The target is a Rad60/SUMO-like domain-containing protein from Paramecium.

Target sequence: MSIKEIPIILVCKQKEKTYNVQVNIESSIEDLIIELHPLLQPGNQQQIVLHFGNMILNSKKQFKDYNIVKGSIIDIIIYTHGGIFLN

Starting nanobody, numbered sequentially rather than by an antibody scheme: QVQLQESGGGLVQAGGSLRLSCAASGSVTSSDAMGWYRQAPGKQREFVAISYKSSTKYAGSVKGRFTISRDNAKNTVYLQMNSLEPEDTAVYYCNVFNVYNNYWGQGTQVTVSA

Co-folded model of the target and the binder:
Amino acid sequence: MSIKEIPIILVCKQKEKTYNVQVNIESSIEDLIIELHPLLQPGNQQQIVLHFGNMILNSKKQFKDYNIVKGSIIDIIIYTHGGIFLN
Amino acid sequence: QVQLQESGGGLVQAGGSLRLSCAASGSVTSSDAMGWYRQAPGKQREFVAISYKSSTKYAGSVKGRFTISRDNAKNTVYLQMNSLEPEDTAVYYCNVFNVYNNYWGQGTQVTVSA
């Protein structure tokens, strides 16, 4: 295991699923979202977003840019876009 | 908005090969993930293969038999399916996504006869 990898807990209440994963703190939030896609298979116009407490994690940032540590619980939220076009 | 058109499905004997294509129109970039899923009758849709940047991944059941490839100039993803088995019978769906958007194709039927 790399010294920069930490175990975290991902919780998706909408799907009643919990994942225990190892993440590299220098990896991007985007990389994790892409890896979750096959597991969650969101529908058309749905988006996977990660929340850490009150914060929406920015897909362009790295885990180390947040105070995410061993055992942190991150919420997986699947948003449905209600006819809104994303720019 | 992205519209997906799958093609290449059909009926083939076990041991045969098929090549699926999915052409994406609209706002698709080379950094979007493109992939294939399948759904057999009475089963949940399952992951088959994905191409994202320089990475590819396969479901264990198809590894070594199926190959995903993409042509970014044509916004088209392919699935070469070799050594087909009756258990590969399913509707195959194209999927294109990024961190903001997710699009599914209409599906193309693949039937593998004994």

All structures and binding outcomes here are computational predictions, and none has been measured.

## Design 1: F97D

The starting nanobody is the first template. F97D replaces a CDR3 phenylalanine that rests against I34 and H37 on a target helix. The predicted loss is large, and no reliable binding pose emerges. A short, charged aspartate probably cannot replace the ring's nonpolar contact and is costly to bury beside an isoleucine.

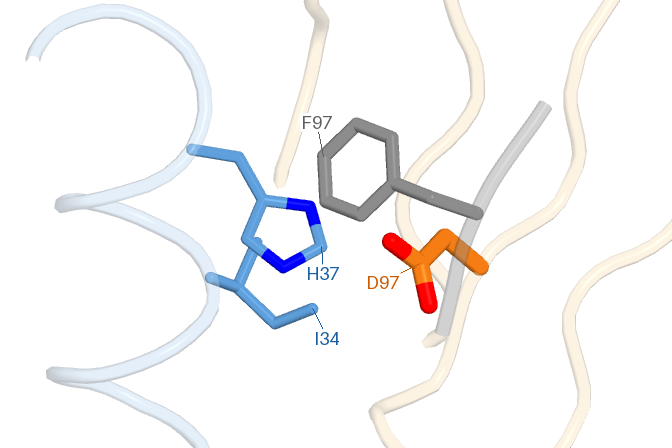
F97D with target I34 and H37; in close-ups the old side chain is gray, the new one orange and target residues blue. These views use one predicted model apiece and draw its polar contacts as dashes; the text counts only contacts that most of the models share.

## Design 2: N98H

N98H changes a CDR3 asparagine that only grazes target H37. Predicted affinity is lower. The histidine makes no stable target contact, although binder Y37 gains packing and a hydrogen bond with target H37, and binder Y52 now meets target D31. These contacts do not explain the loss.

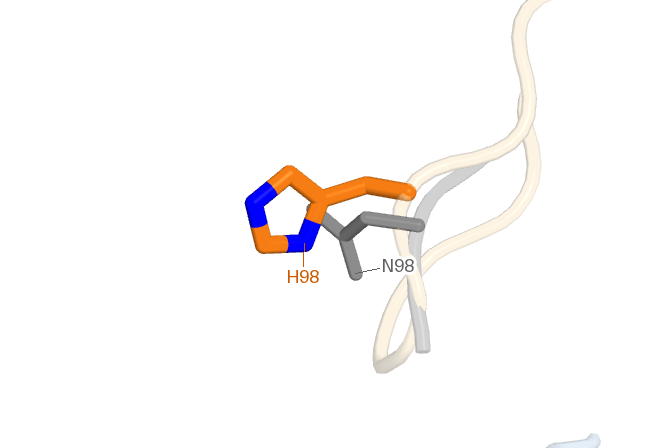
Close-up of N98H, with no target residue near enough to be drawn.

## Design 3: N95Y and V99N

Both changes lie in CDR3. N95 has marginal contact with target H37, while V99 sits against target E30, I33 and S59 and hydrogen-bonds through its backbone to Q47. Predicted affinity is far lower, and the complex cannot be modelled with confidence. Tyrosine may crowd the interface, or asparagine may be too polar beside I33, but the two effects cannot be separated.

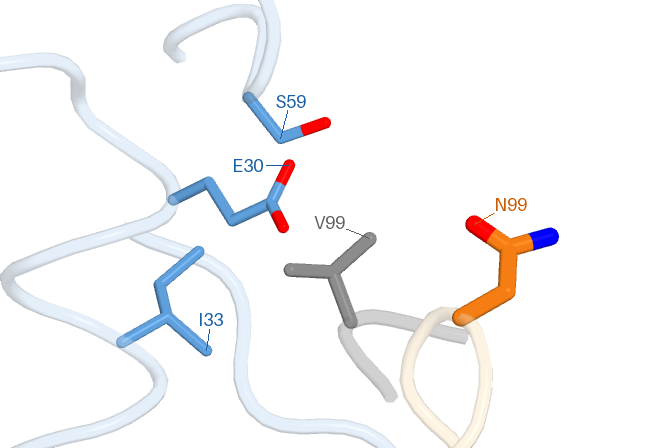
V99N laid onto the template's pose, with target E30, I33 and S59.

## Design 4: Y103H

Y103H exchanges one ring for another at a CDR3 position that brushes target N44. Predicted affinity is essentially unchanged, and the template stays. Histidine lightly touches target N44 and Q45, so this peripheral site seems to accept either ring.

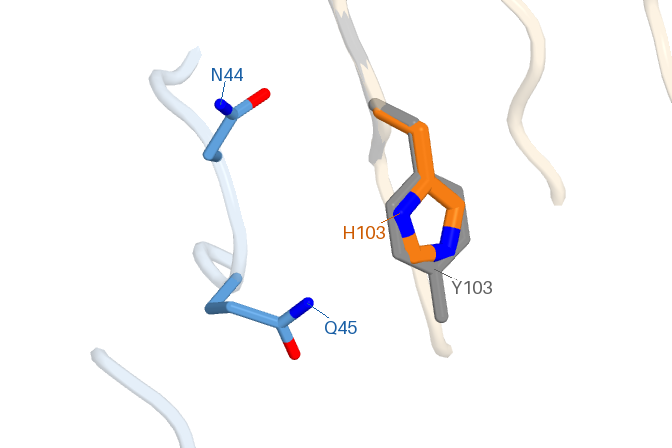
Y103H beside target N44 and Q45.

## Design 5: N98A

N98A trims the asparagine at the edge of target H37 to a methyl group. The result is a predicted loss. Alanine holds no steady contact. Binder Y37 and N102 gain hydrogen bonds to target H37, but binder Y52, V99 and W104 lose theirs to target E30, Q47 and N44, respectively. Position 98 may therefore act indirectly, by shaping CDR3.

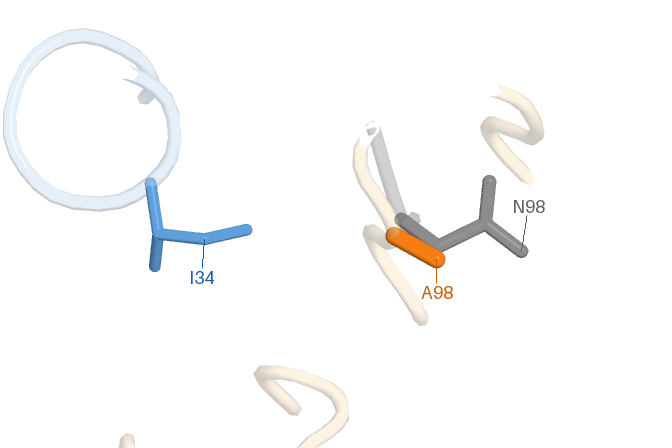
N98A shown with target I34.

## Design 6: I50Y

I50Y places a tyrosine in CDR2 where isoleucine makes no consistent target contact. Predicted affinity is higher, and this design becomes the template. The ring reaches target I34 and P38, probably covering nonpolar helix surface that the shorter residue leaves open. Nearby, binder Y52 gives up its hydrogen bond to target E30 and settles against D31.

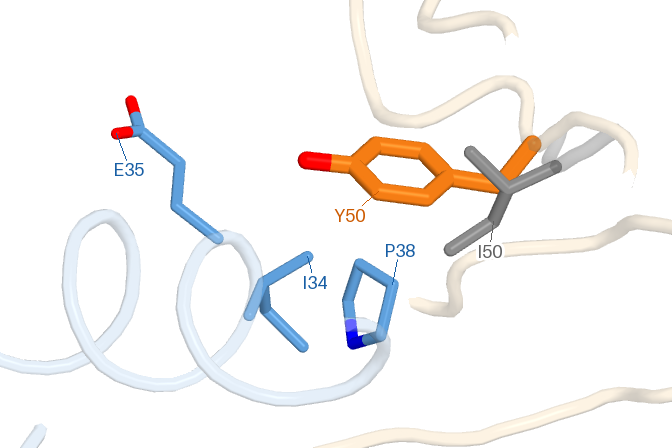
I50Y with target I34, E35 and P38.

## Design 7: N98S

N98S shortens the CDR3 asparagine, which in this template skims target I34. There is no appreciable change in predicted affinity, and the template is kept. Serine makes the same faint contact. Since histidine and alanine bring predicted losses, a small polar residue may suit the loop here.

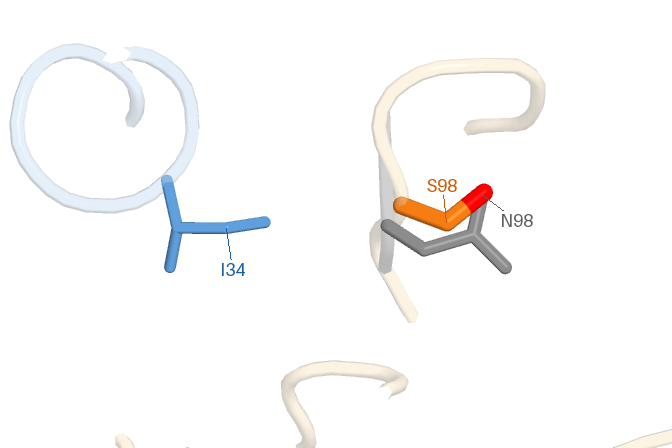
N98S next to target I34.

## Design 8: Y50E

Y50E substitutes glutamate for the CDR2 ring lying on target I34 and P38. Predicted affinity drops. Glutamate scarcely reaches I34, and binder W104 loses a hydrogen bond to target N44. The likely cause is lost nonpolar packing, perhaps compounded by a negative charge near target E35.

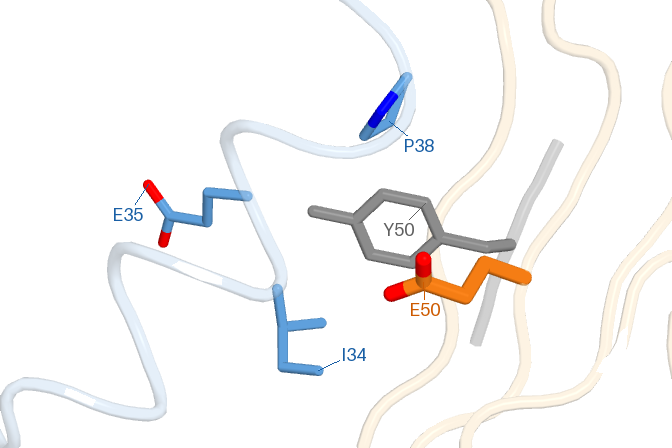
Y50E with target I34, E35 and P38.

## Design 9: Y52P

Y52P changes a CDR2 tyrosine that lies against target D31 and I34 and hydrogen-bonds to D31. This gives a predicted loss. Proline retains only a trace of contact with I34. Binder Y50 also leaves I34, and a salt bridge from binder K53 to target D31 disappears, although one forms between binder K57 and target E35. Proline probably covers too little of the helix and may distort CDR2.

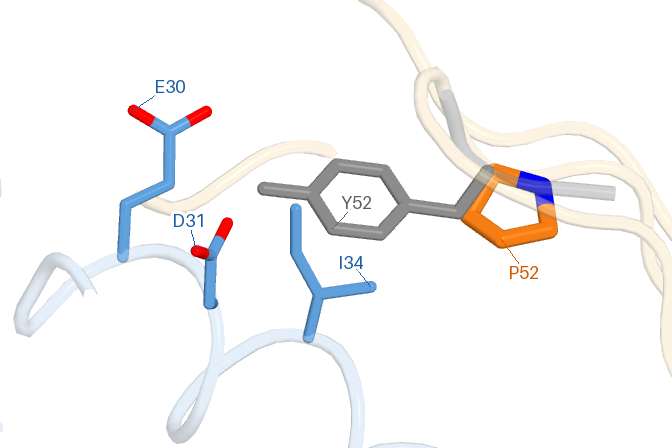
Y52P with target E30, D31 and I34.

## Design 10: N98S and N102S

Two CDR3 asparagines become serines. N98 just touches target I34, while N102 hydrogen-bonds to target H37 and to the backbone of P42. The pair yields a predicted gain and is carried into the new template.

S98 remains marginal. S102 keeps the bond to P42, rests against that residue, and forms backbone-to-backbone hydrogen bonds with target Q45 and Q46. Because N98S alone is neutral on the same template, N102S probably drives the gain, its shorter side chain letting the two backbones approach. Binder Y52 also regains its hydrogen bond to target E30, while the K53 salt bridge to target D31 is lost.

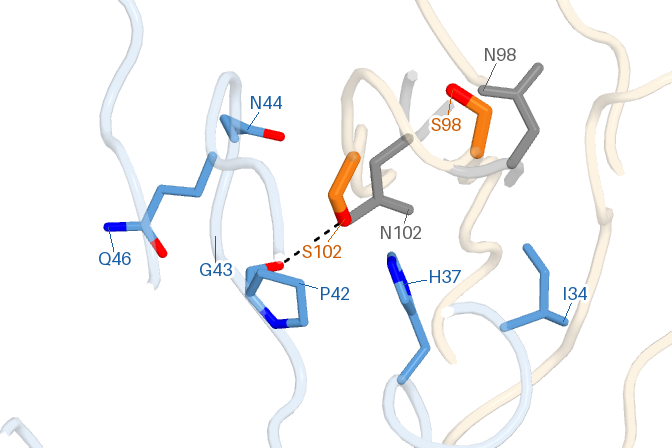
N102S and N98S with target I34, H37, P42, G43, N44 and Q46.

## Design 11: Y103V

Y103V puts a small branched residue in place of the CDR3 tyrosine bordering target N44. Predicted affinity is lower. Valine touches N44 just as lightly, and binder Y37, S102 and W104 gain contacts with target H37, so the contacts offer no clear cause. With histidine tolerated earlier, a ring here may help support the loop.

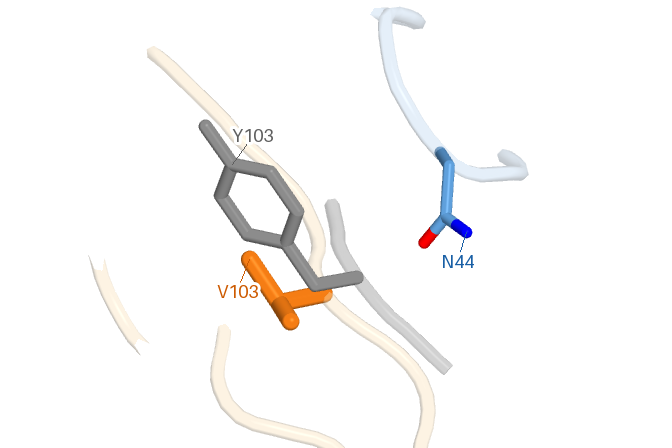
Y103V beside target N44.

## Design 12: Y52F and N101E

In CDR2, Y52 contacts target E30 and I34 and hydrogen-bonds to E30. In CDR3, N101 lies against target Q45 and hydrogen-bonds to the backbone of Q45 and Q46. Changing them to phenylalanine and glutamate produces a predicted loss. Both new residues keep the packing but lose the hydrogen bonds. Glutamate cannot donate to a backbone carbonyl as asparagine can, which may matter, though neither change is tested alone.

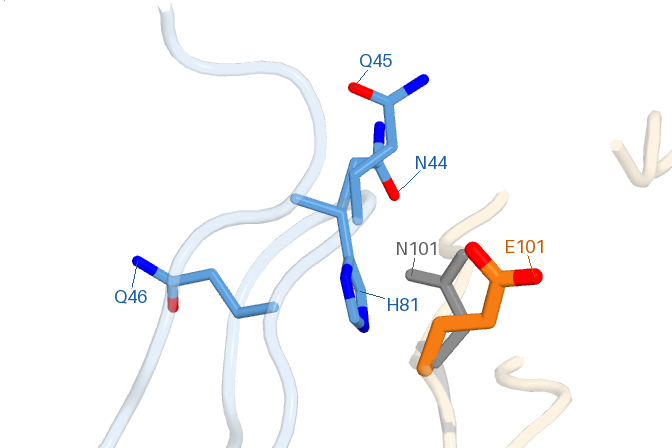
N101E with target N44, Q45, Q46 and H81.

## Design 13: Y52L

Y52L removes the CDR2 ring that covers target E30 and I34, along with the hydroxyl bonded to E30. Predicted affinity stays about level, and the template is unchanged. Leucine keeps only the I34 contact. This suggests that nonpolar contact with I34 matters more than the hydrogen bond to E30.

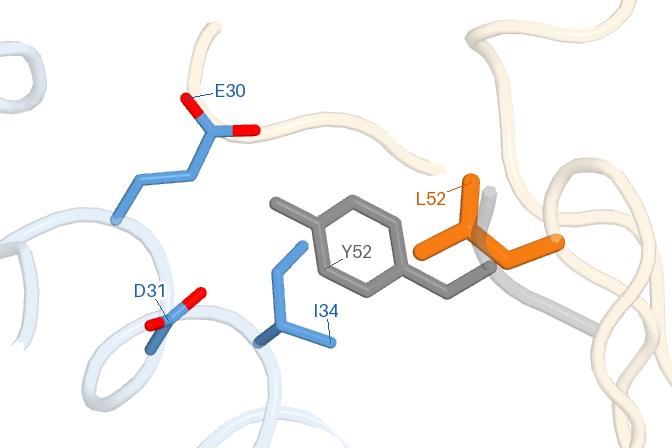
Y52L with target E30, D31 and I34.

## Design 14: F97H and S98G

These changes affect adjacent CDR3 residues: F97 presses on target I34 and H37, and S98 only grazes them. Predicted affinity falls. Histidine and glycine preserve those contacts, but binder V99 loses its packing on target I33 and its backbone bond to Q47, and binder N101 loses its bond to target Q45. A more polar ring, a more flexible backbone or both could be unsettling the loop.

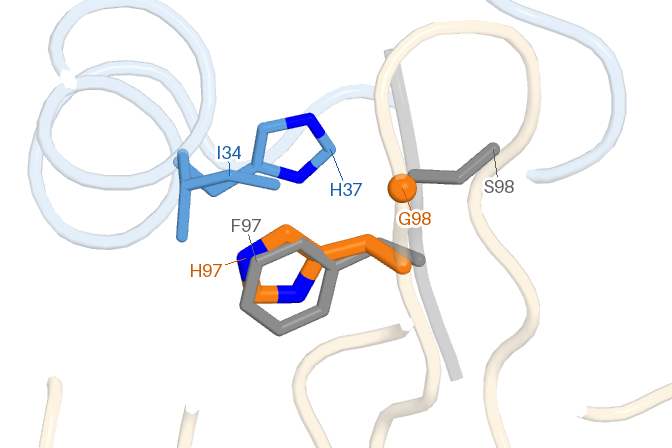
F97H and S98G with target I34 and H37.

## Design 15: Y50G

Y50G removes the CDR2 side chain that spans target I34 and P38. The outcome is a predicted loss. Glycine makes no lasting contact, and a new hydrogen bond from binder N95 to target H37 appears not to compensate. As with isoleucine and glutamate, failure to cover the nonpolar patch is the likely explanation.

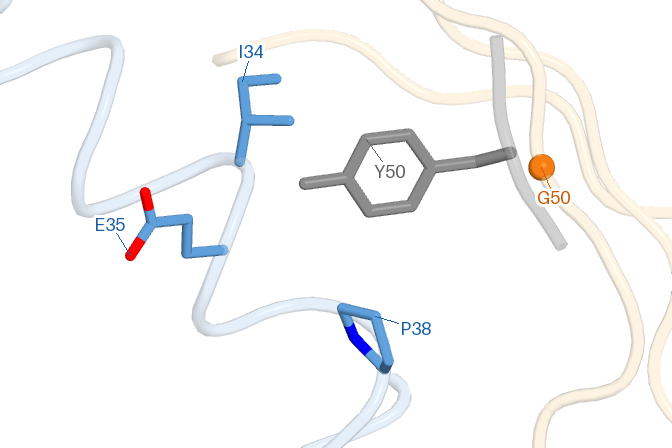
Y50G with target I34, E35 and P38.

## Design 16: S31H and Y52I

S31H changes a CDR1 serine in slight contact with target E30, and Y52I replaces the CDR2 tyrosine that meets target E30 and I34 and hydrogen-bonds to E30. The pair is roughly neutral for predicted affinity and is not carried forward. Binder H31 has no regular target contact, while I52 rests on target I34. This agrees with the leucine result, although offsetting effects cannot be excluded.

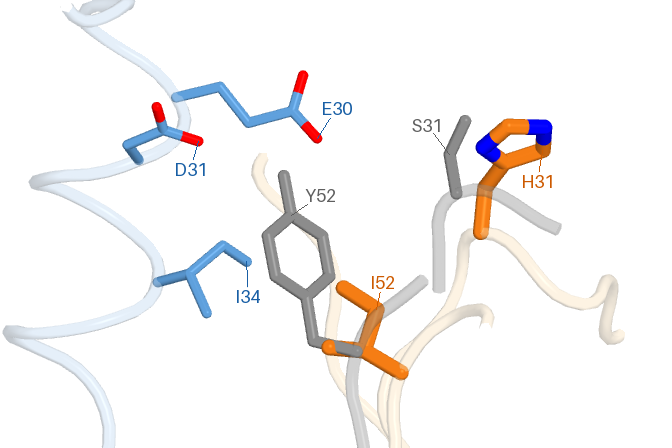
Y52I and S31H with target E30, D31 and I34.

## Design 17: Y52W

Y52W enlarges the CDR2 ring that sits on target E30 and I34 and donates a hydrogen bond to E30. Predicted affinity rises, making this design the template. Tryptophan forms no such bond but spreads across target E30, D31 and I34. The broader coverage of the helix probably accounts for the gain, which comes even though binder N101 loses its bond to the backbone of target Q45.

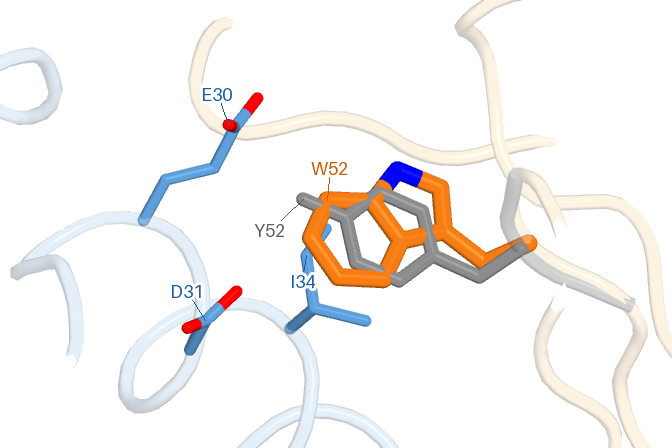
Y52W with target E30, D31 and I34.

## Design 18: F97T

F97T introduces a small polar residue where the CDR3 phenylalanine contacts target I34 and H37. Predicted affinity is lower. Threonine touches H37 and hydrogen-bonds to it, but no longer reaches I34. The new bond apparently does not make up for the large nonpolar ring, consistent with the other substitutions at this position.

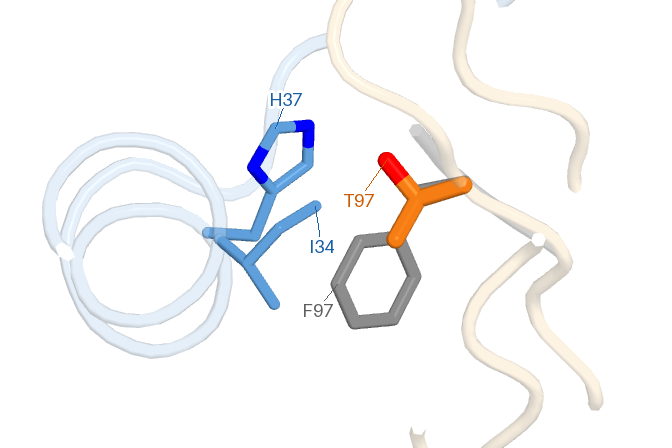
F97T with target I34 and H37.

## Design 19: W52H and S102N

W52H shrinks the CDR2 ring covering target E30, D31 and I34. S102N restores asparagine where the CDR3 serine engages target P42 and pairs its backbone with Q45 and Q46. Together they cause a large predicted loss.

Histidine hydrogen-bonds to target E30 and still touches I34, but leaves D31. Asparagine bonds to target H37, P42 and G43, yet the backbone pairing is gone, and binder N101 and Y103 lose contact with target Q45. Reduced helix coverage and a displaced CDR3 may both contribute, in unknown proportions.

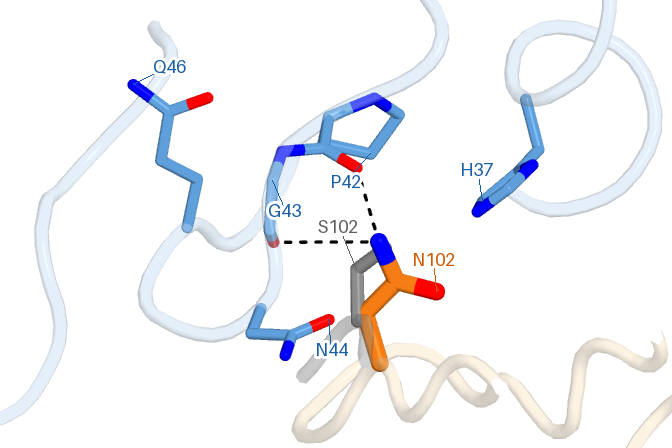
S102N with target H37, P42, G43, N44 and Q46.

## The final design and what the target favors

The best design overall is design 17, which carries I50Y, Y52W, N98S and N102S. Its interface is modelled with confidence, and its predicted affinity is far higher than that of the starting nanobody.

Final sequence: QVQLQESGGGLVQAGGSLRLSCAASGSVTSSDAMGWYRQAPGKQREFVAYSWKSSTKYAGSVKGRFTISRDNAKNTVYLQMNSLEPEDTAVYYCNVFSVYNSYWGQGTQVTVSA

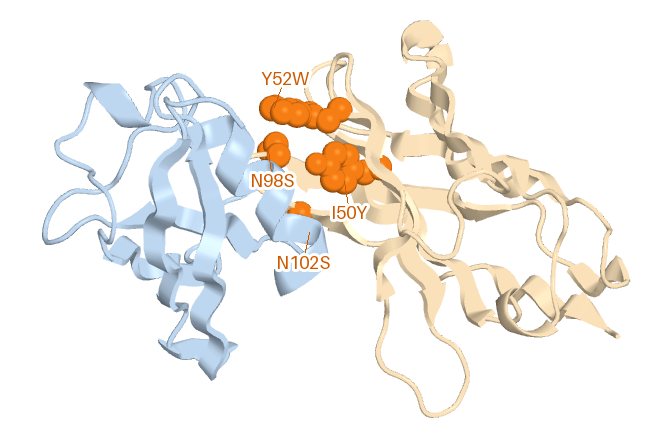
The final complex, with the target pale blue, the binder pale orange and side chains that differ from the start as orange spheres.

The predictions favor broad aromatic coverage of the target helix around I34. Binder Y50 covers target I34 and P38, W52 spans E30, D31 and I34, and F97 lies on I34 and H37. Position 52 accepts leucine, and apparently isoleucine, in place of tyrosine, but does best with tryptophan.

Along the target segment from P42 to Q46, the predictions favor close backbone pairing, with a small serine at binder position 102. A small polar residue suits binder position 98, and a ring suits 103. Binder V99 and N101 also contact the target, but are changed only in pairs, so their requirements are less certain. Framework residues Y37, R45, F47 and W104 hold the target stretch from P38 to N44, and binder K53 forms a salt bridge with target E30; none of these binder residues is varied.

The predictions disfavor acidic or small residues at binder positions 50 and 97, proline at 52, histidine or alanine at 98, and valine at 103. Extra hydrogen bonds to target H37 repeatedly accompany predicted losses, so they appear to be a poor exchange for nonpolar packing on the helix or backbone pairing by CDR3.